# Substitutions in a nanobody against a bacterial thioesterase-like protein

The surface this nanobody covers is mostly β-strand, with adjoining loops, and it mixes greasy side chains with charged ones. It belongs to a bacterial fluoroacetyl-CoA-specific thioesterase-like domain-containing protein.

Target sequence: MQQNTHLNIDPSLCGKVVRIEENYAEVLLHTTHQMVADERGLVHGGFMFGAADYAAMCAVNDPYVVLGASTSKFVAPVKVGDTVSCMARVVQEKGKKREVAVEAFVDGKLVFEGSFTTFVLDQHVLGE

Starting nanobody: QVQLVESGGGLVQPGGSLRLSCAASGFTIKDSYMTWVRQAPGKGPEWIAVIGKYFSVQRTDSTKGRFTISRDNAKNTLYLQMTSLKPEDTALYYCAKLDYYPFGGDDEYRGPGTQVTVSS

Predicted starting complex, target first:
Amino acid sequence: MQQNTHLNIDPSLCGKVVRIEENYAEVLLHTTHQMVADERGLVHGGFMFGAADYAAMCAVNDPYVVLGASTSKFVAPVKVGDTVSCMARVVQEKGKKREVAVEAFVDGKLVFEGSFTTFVLDQHVLGE
Amino acid sequence: QVQLVESGGGLVQPGGSLRLSCAASGFTIKDSYMTWVRQAPGKGPEWIAVIGKYFSVQRTDSTKGRFTISRDNAKNTLYLQMTSLKPEDTALYYCAKLDYYPFGGDDEYRGPGTQVTVSS
Repeated sequence: MQQNTHLNIDPSLCGKVVRIEENYAEVLLHTTHQMVADERGLVHGGFMFGAADYAAMCAVNDPYVVLGASTSKFVAPVKVGDTVSCMARVVQEKGKKREVAVEAFVDGKLVFEGSFTTFVLDQHVLGE
Repeated sequence: QVQLVESGGGLVQPGGSLRLSCAASGFTIKDSYMTWVRQAPGKGPEWIAVIGKYFSVQRTDSTKGRFTISRDNAKNTLYLQMTSLKPEDTALYYCAKLDYYPFGGDDEYRGPGTQVTVSS
């Protein structure tokens, strides 16, 4: 399925889309030294969140999708060199609102769990 | 209290198939992170597959897509479907309920395991 949203994302920062299906997406984030928070190689949580959000937006896959709110649980640390598999599924649809569940794994271990409340607008959020 | 009881192991010839079952009680597997792990003699534990609330991940490097995790929420039972079995798959297989904690800590509740032996 063709990606119809977030087309200008830098995959080196937010991960690479590896799969898009109806109401589903998967993003792989290859973590690098530019993402570390400290000398021990801990990856900053913002990059984990960014990849999860990207997956959620691609699961909705509408040109006018926007994020309204989220809940996030950072359930295990991510270390530089990890490859994070972010899987997203639309789990509820009400009008323009889409609730998206995201779970992310490193080598079979859950590292992130989140819920993303999104909205499909009639036009670009920044207007014409 | 959490209890996990595995079944379905046994002796099987190379190329054969088995379906392992893990009966859970004391919690609802639908709302839990569950995993299958194997431990061969003289080796450390090796995770095989994990199932979350909305997704599952099967290990592909050592199993090469031959093993699939699934569950039946109505029966509160976890499954591991194994196909094209090889002698190297010989191990004690157990299921576990994982309680994740931030910063890498986790608790594991496991069953006693079921032996899988692949031999001519």

Each variant makes one substitution in the running best and is ranked against it. All structures and binding outcomes here are computed estimates, and none has been measured.

## Variant 1: D106Y

First comes D106Y, and predicted binding improves. In the binder's CDR3 loop, Asp106 has no steady contact, whereas tyrosine rests against target Lys109, whose long hydrocarbon stem plausibly suits a ring. Binder Tyr100 gives up that lysine, while binder Phe103 and Gly104 gain backbone-to-backbone hydrogen bonds with target Val75. D106Y is carried forward.

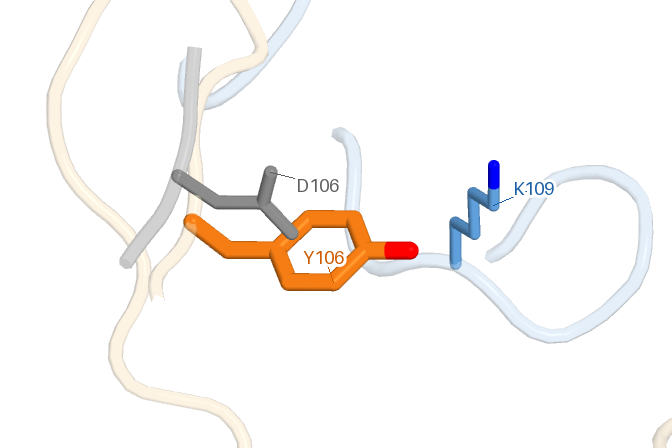
D106Y beside target Lys109, with the old side chain gray, the new one orange and the target blue. Here and below, any dashes link polar atoms that lie close in one sampled model; the text follows the consensus of the predictions, so the two can differ.

## Variant 2: Y33I

When Y33I is applied, binding is expected to weaken. Tyr33, in CDR1, lies against target Glu103 and Leu110 and hydrogen-bonds to Glu113. Isoleucine cannot make that bond, though the variant's pose is too uncertain to show what happens instead.

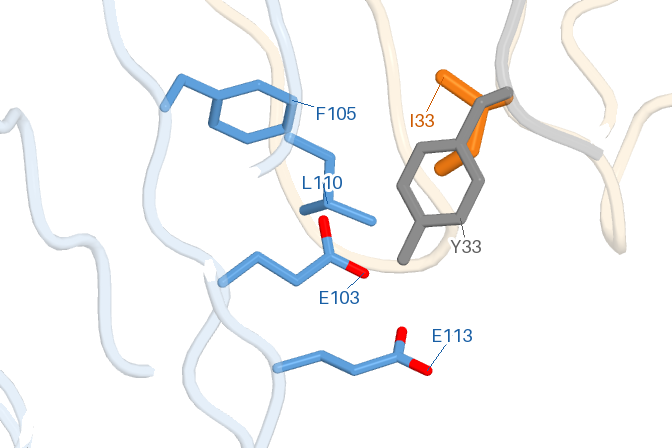
Y33I with target Glu103, Phe105, Leu110 and Glu113.

## Variant 3: Y33V

What Y33V produces is weaker predicted binding. Valine only grazes target Leu110 and loses both glutamates, suggesting that this position needs tyrosine's reach, its hydroxyl, or both.

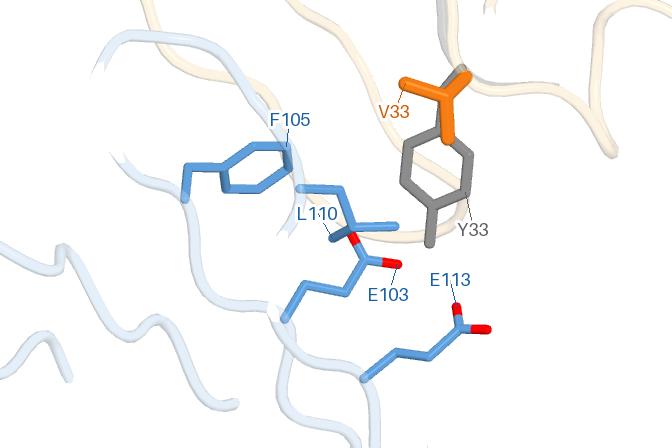
Y33V with target Glu103, Phe105, Leu110 and Glu113.

## Variant 4: Y54A

With Y54A, predicted affinity stays about level with the running best. In CDR2, Tyr54 covers target Val91, Ala101 and Glu103. Alanine loses that packing but keeps the backbone hydrogen bond to Glu103 and adds one to target Arg89, which may compensate. Tyrosine stays.

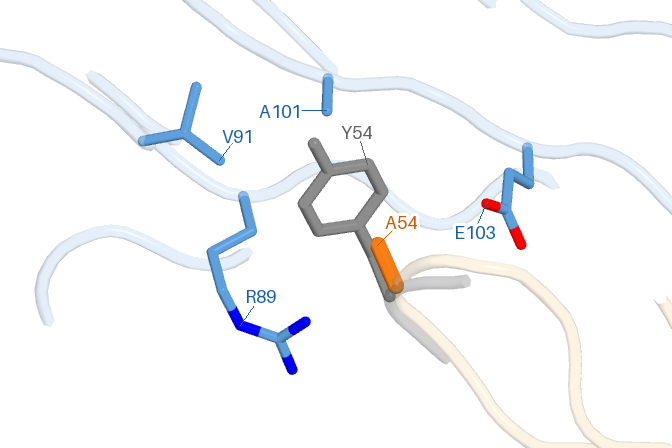
Y54A with target Arg89, Val91, Ala101 and Glu103.

## Variant 5: F103Y

Introducing F103Y is predicted to leave binding about the same. Either residue holds target Val75 backbone to backbone, so the extra hydroxyl apparently adds little. The running best keeps phenylalanine.

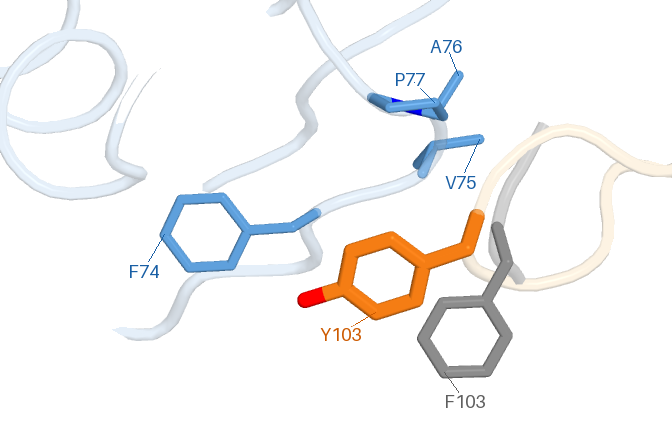
F103Y with target Phe74, Val75, Ala76 and Pro77.

## Variant 6: K53H

K53H weakens predicted affinity. In the running best, CDR2's Lys53 hydrogen-bonds through its backbone to target Glu103. Histidine could do likewise, and the variant cannot be placed reliably, so the contacts leave this loss unexplained.

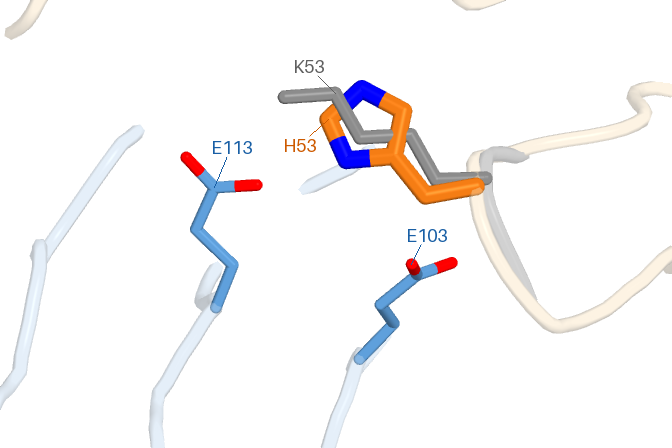
K53H with target Glu103 and Glu113.

## Variant 7: V57F

Next is V57F, and predicted binding roughly holds. CDR2's Val57 touches target Met87 and Phe105, while phenylalanine touches only Met87. The extra bulk brings no evident benefit and is not kept.

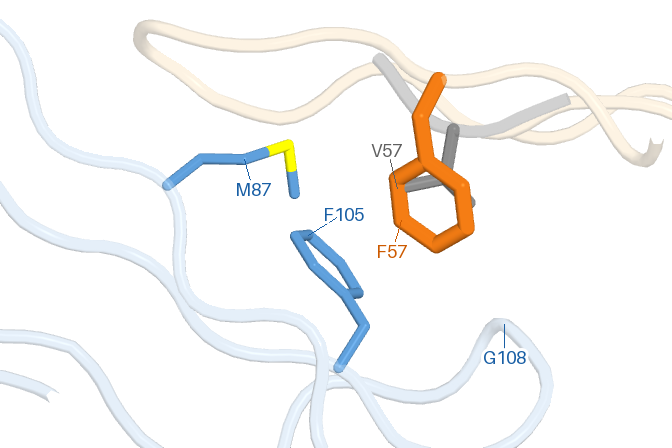
V57F with target Met87, Phe105 and Gly108.

## Variant 8: F103R

When F103R is applied, the modelled grip on the target weakens. Binder Phe103 bonds to target Val75 through its backbone, and the arginine variant has no dependable pose. Since tyrosine is tolerated, an aromatic ring may help shape this part of CDR3.

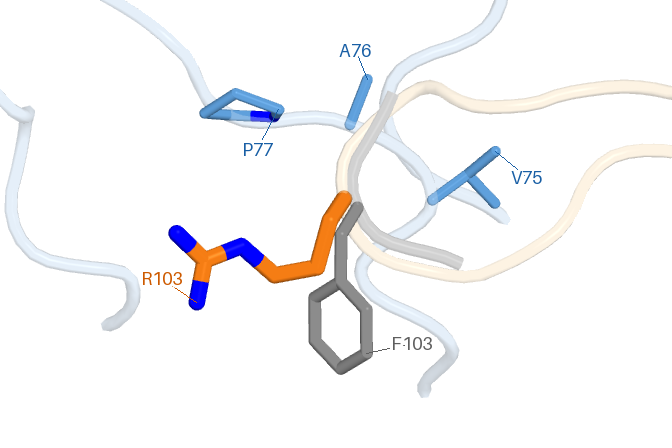
F103R with target Val75, Ala76 and Pro77.

## Variant 9: Y54I

Y54I produces far weaker predicted binding. Tyrosine's contacts with target Val91, Ala101 and Glu103 give way to an uncertain pose. Alanine is tolerated here, so losing the ring is an unlikely explanation by itself. Isoleucine's branching close to the backbone may disturb the hydrogen bond to Glu103.

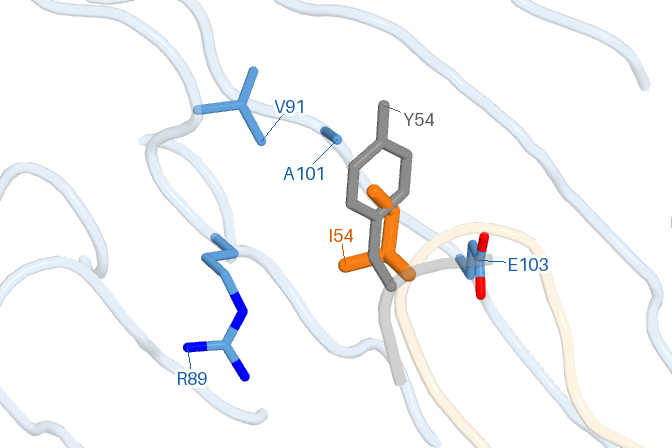
Y54I with target Arg89, Val91, Ala101 and Glu103.

## Variant 10: I29F

With I29F, predicted affinity rises far above the running best. Neither residue at this CDR1 position makes steady contact with the target. The changes appear in CDR2, where Ser56 now meets target Met87 and hydrogen-bonds to Glu103 through both backbone and side chain. Meanwhile, binder Phe55 leaves target Tyr24, Met87 and Ala88.

The new ring may act within the nanobody, repositioning the neighboring loop. I29F joins D106Y in the running best.

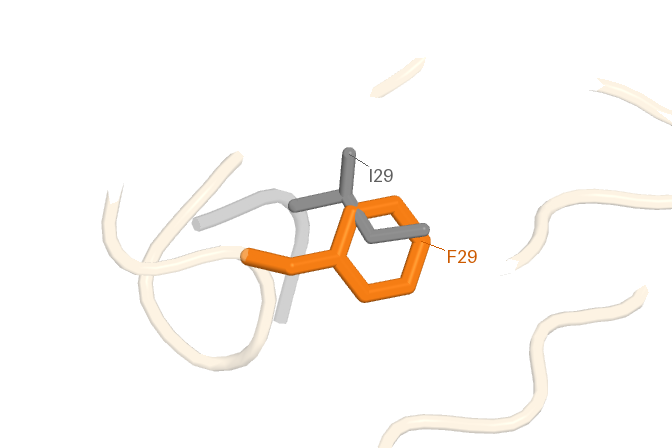
I29F, with no target residue close enough to be drawn.

## Variant 11: Y33F

Introducing Y33F sharply lowers predicted binding. Phenylalanine lies against target Glu103, Leu110 and Glu113, but loses Phe105 and the hydrogen bonds that tyrosine now makes to both glutamates. The binder's framework residue Trp47 also loses target Asp107 and Gly108. Only a hydroxyl has been removed, which points to that group as an anchor.

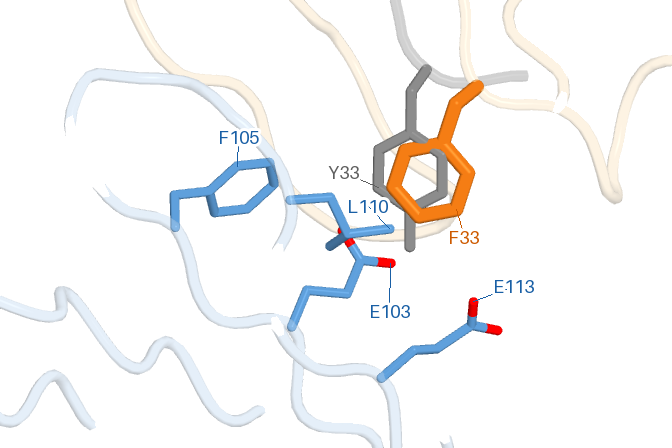
Y33F with target Glu103, Phe105, Leu110 and Glu113.

## Variant 12: Y54N

Y54N reduces computed affinity. Asparagine keeps the backbone bonds to target Arg89 and Glu103 and adds a side-chain bond to the latter. However, contact with target Val91 goes, as does binder Ser56's backbone bond to Glu103. The amide may compete for an already well-engaged glutamate, as alanine could not.

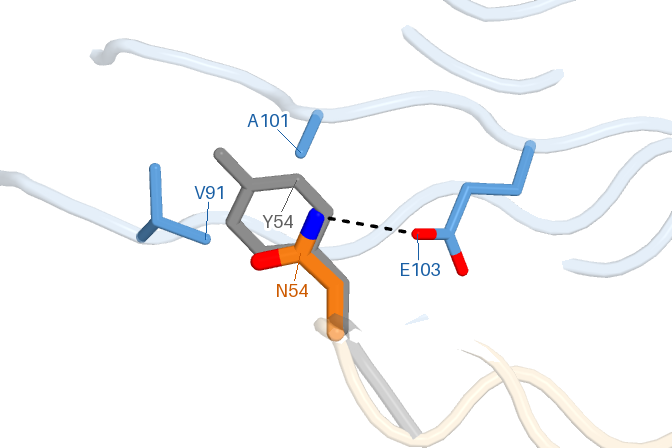
Y54N with target Val91, Ala101 and Glu103.

## Variant 13: Q58N

Next comes Q58N, and predicted binding worsens greatly. CDR2's Gln58 leans on target Phe105 and hydrogen-bonds to the backbone of Gly108. Asparagine has the same amide on a stem one carbon shorter, apparently too short to hold either contact. Binder Tyr33 and Val50 lose Phe105 too.

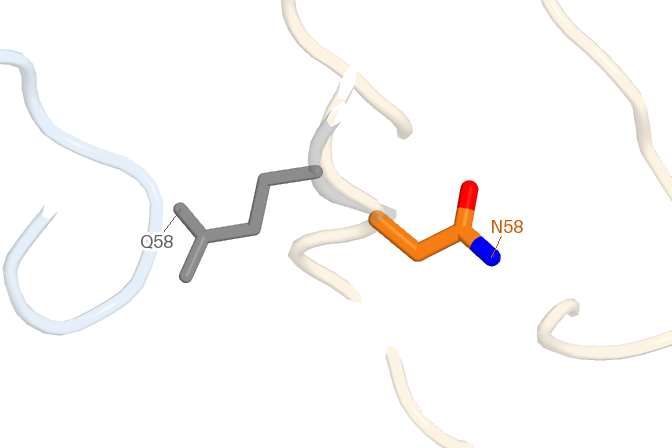
Q58N, with the old binder laid onto the new pose and no target residue near enough to draw.

## Variant 14: S56L

When S56L is applied, binding is expected to weaken. Leucine keeps contact with target Met87 and Glu103 and reaches Tyr24 and Arg89, but serine's hydrogen bonds to Glu103 disappear. Binder Tyr54 also loses that glutamate. Extra greasy contact seems a poor exchange for polar partners around a charged group.

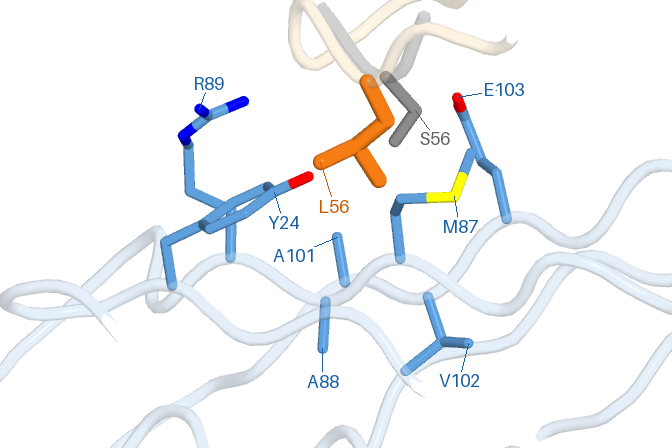
S56L with target residues including Tyr24, Met87, Arg89 and Glu103.

## Variant 15: P102L

What P102L produces is tighter predicted binding. CDR3's Pro102 only brushes target Val75, whereas leucine settles against target Lys73. The longer side chain probably suits the lysine's hydrocarbon stem, though freeing the backbone from proline could also help. P102L is carried forward.

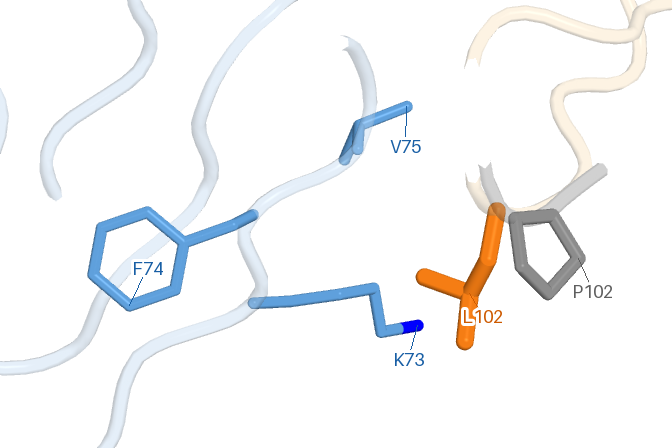
P102L with target Lys73, Phe74 and Val75.

## Variant 16: V57Y

With V57Y, predicted affinity falls far below the running best. Binder Val57 now just skims target Met87. Tyrosine reaches target Phe105 and Gly108, but binder Tyr33 loses Phe105 and binder Trp47 loses target Asp107, suggesting crowding. Phenylalanine is tolerated in an earlier design, so either the hydroxyl or the changed surroundings could be responsible.

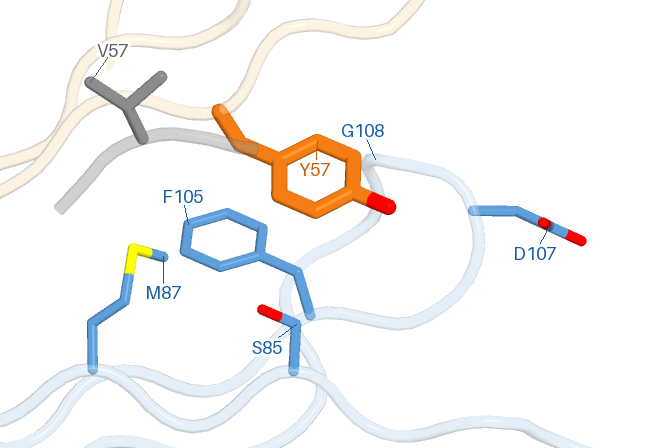
V57Y with target Ser85, Met87, Phe105, Asp107 and Gly108.

## Variant 17: K53H

Introducing K53H into the current running best greatly lowers predicted binding. Here binder Lys53 forms a salt bridge with target Glu113. Histidine, shorter and mostly neutral, keeps the backbone bond to target Glu103 but loses the bridge, a likely cause of the drop. Binder Tyr33 also loses its bond to Glu103.

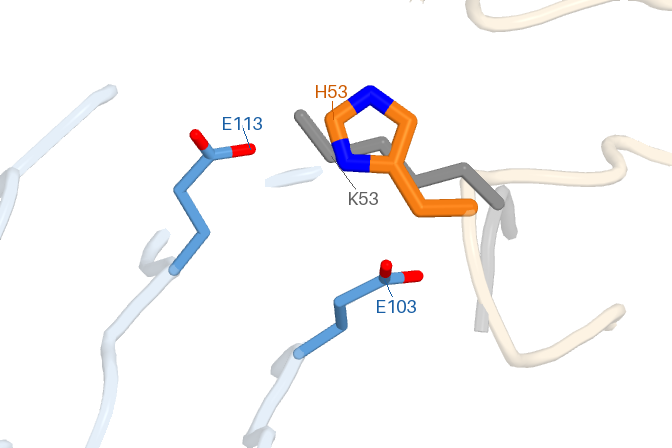
K53H with target Glu103 and Glu113.

## Variant 18: S56P

S56P severely weakens predicted affinity. Proline has neither serine's hydroxyl nor its backbone NH, so it cannot donate hydrogen bonds to target Glu103, and it scarcely meets Met87. Binder Phe55 returns to target Tyr24, Met87 and Ala88, as in every large loss since I29F. That pattern may mark a slip toward the earlier binding arrangement.

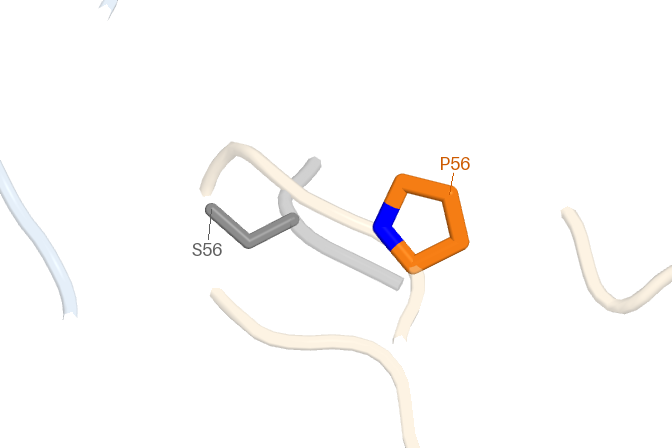
S56P, with the old binder laid onto the new pose and no target residue near enough to draw.

## The overall best: I29F, P102L and D106Y

The best design carries these three substitutions. It ranks far above the start in predicted binding, and its interface is modelled with confidence.

Final sequence: QVQLVESGGGLVQPGGSLRLSCAASGFTFKDSYMTWVRQAPGKGPEWIAVIGKYFSVQRTDSTKGRFTISRDNAKNTLYLQMTSLKPEDTALYYCAKLDYYLFGGYDEYRGPGTQVTVSS

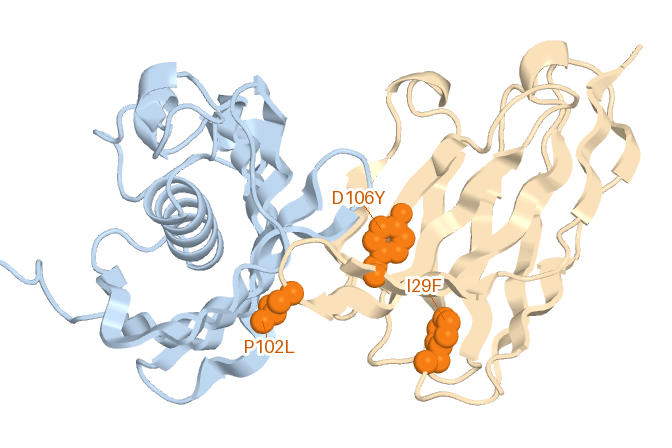
The final complex, with the target pale blue, the binder pale orange and the I29F, P102L and D106Y side chains as orange spheres.

## What this target wants from a binder

The predictions favor well-placed polar partners for target Glu103 and Glu113. On the binder, these are the hydroxyls of Tyr33 and Ser56, the positive charge of Lys53 and the CDR2 backbone. Alongside them, binder Trp47, Val50 and the long amide side chain of Gln58 cover the target patch formed by Phe105, Asp107 and Gly108.

In CDR3, the models favor Leu102 and Tyr106 against target lysines, Tyr100 against target Leu110, and backbone bonds from Gly104 and an aromatic residue 103 to target Val75. They also strongly favor phenylalanine over isoleucine at binder position 29, probably as support for CDR2.

They disfavor removing those hydroxyls, shortening binder Gln58, or giving the binder histidine at 53, isoleucine or asparagine at 54, tyrosine at 57 or arginine at 103. Added packing looks most useful where a residue makes little contact and can grow without disturbing its neighbors' hydrogen bonds.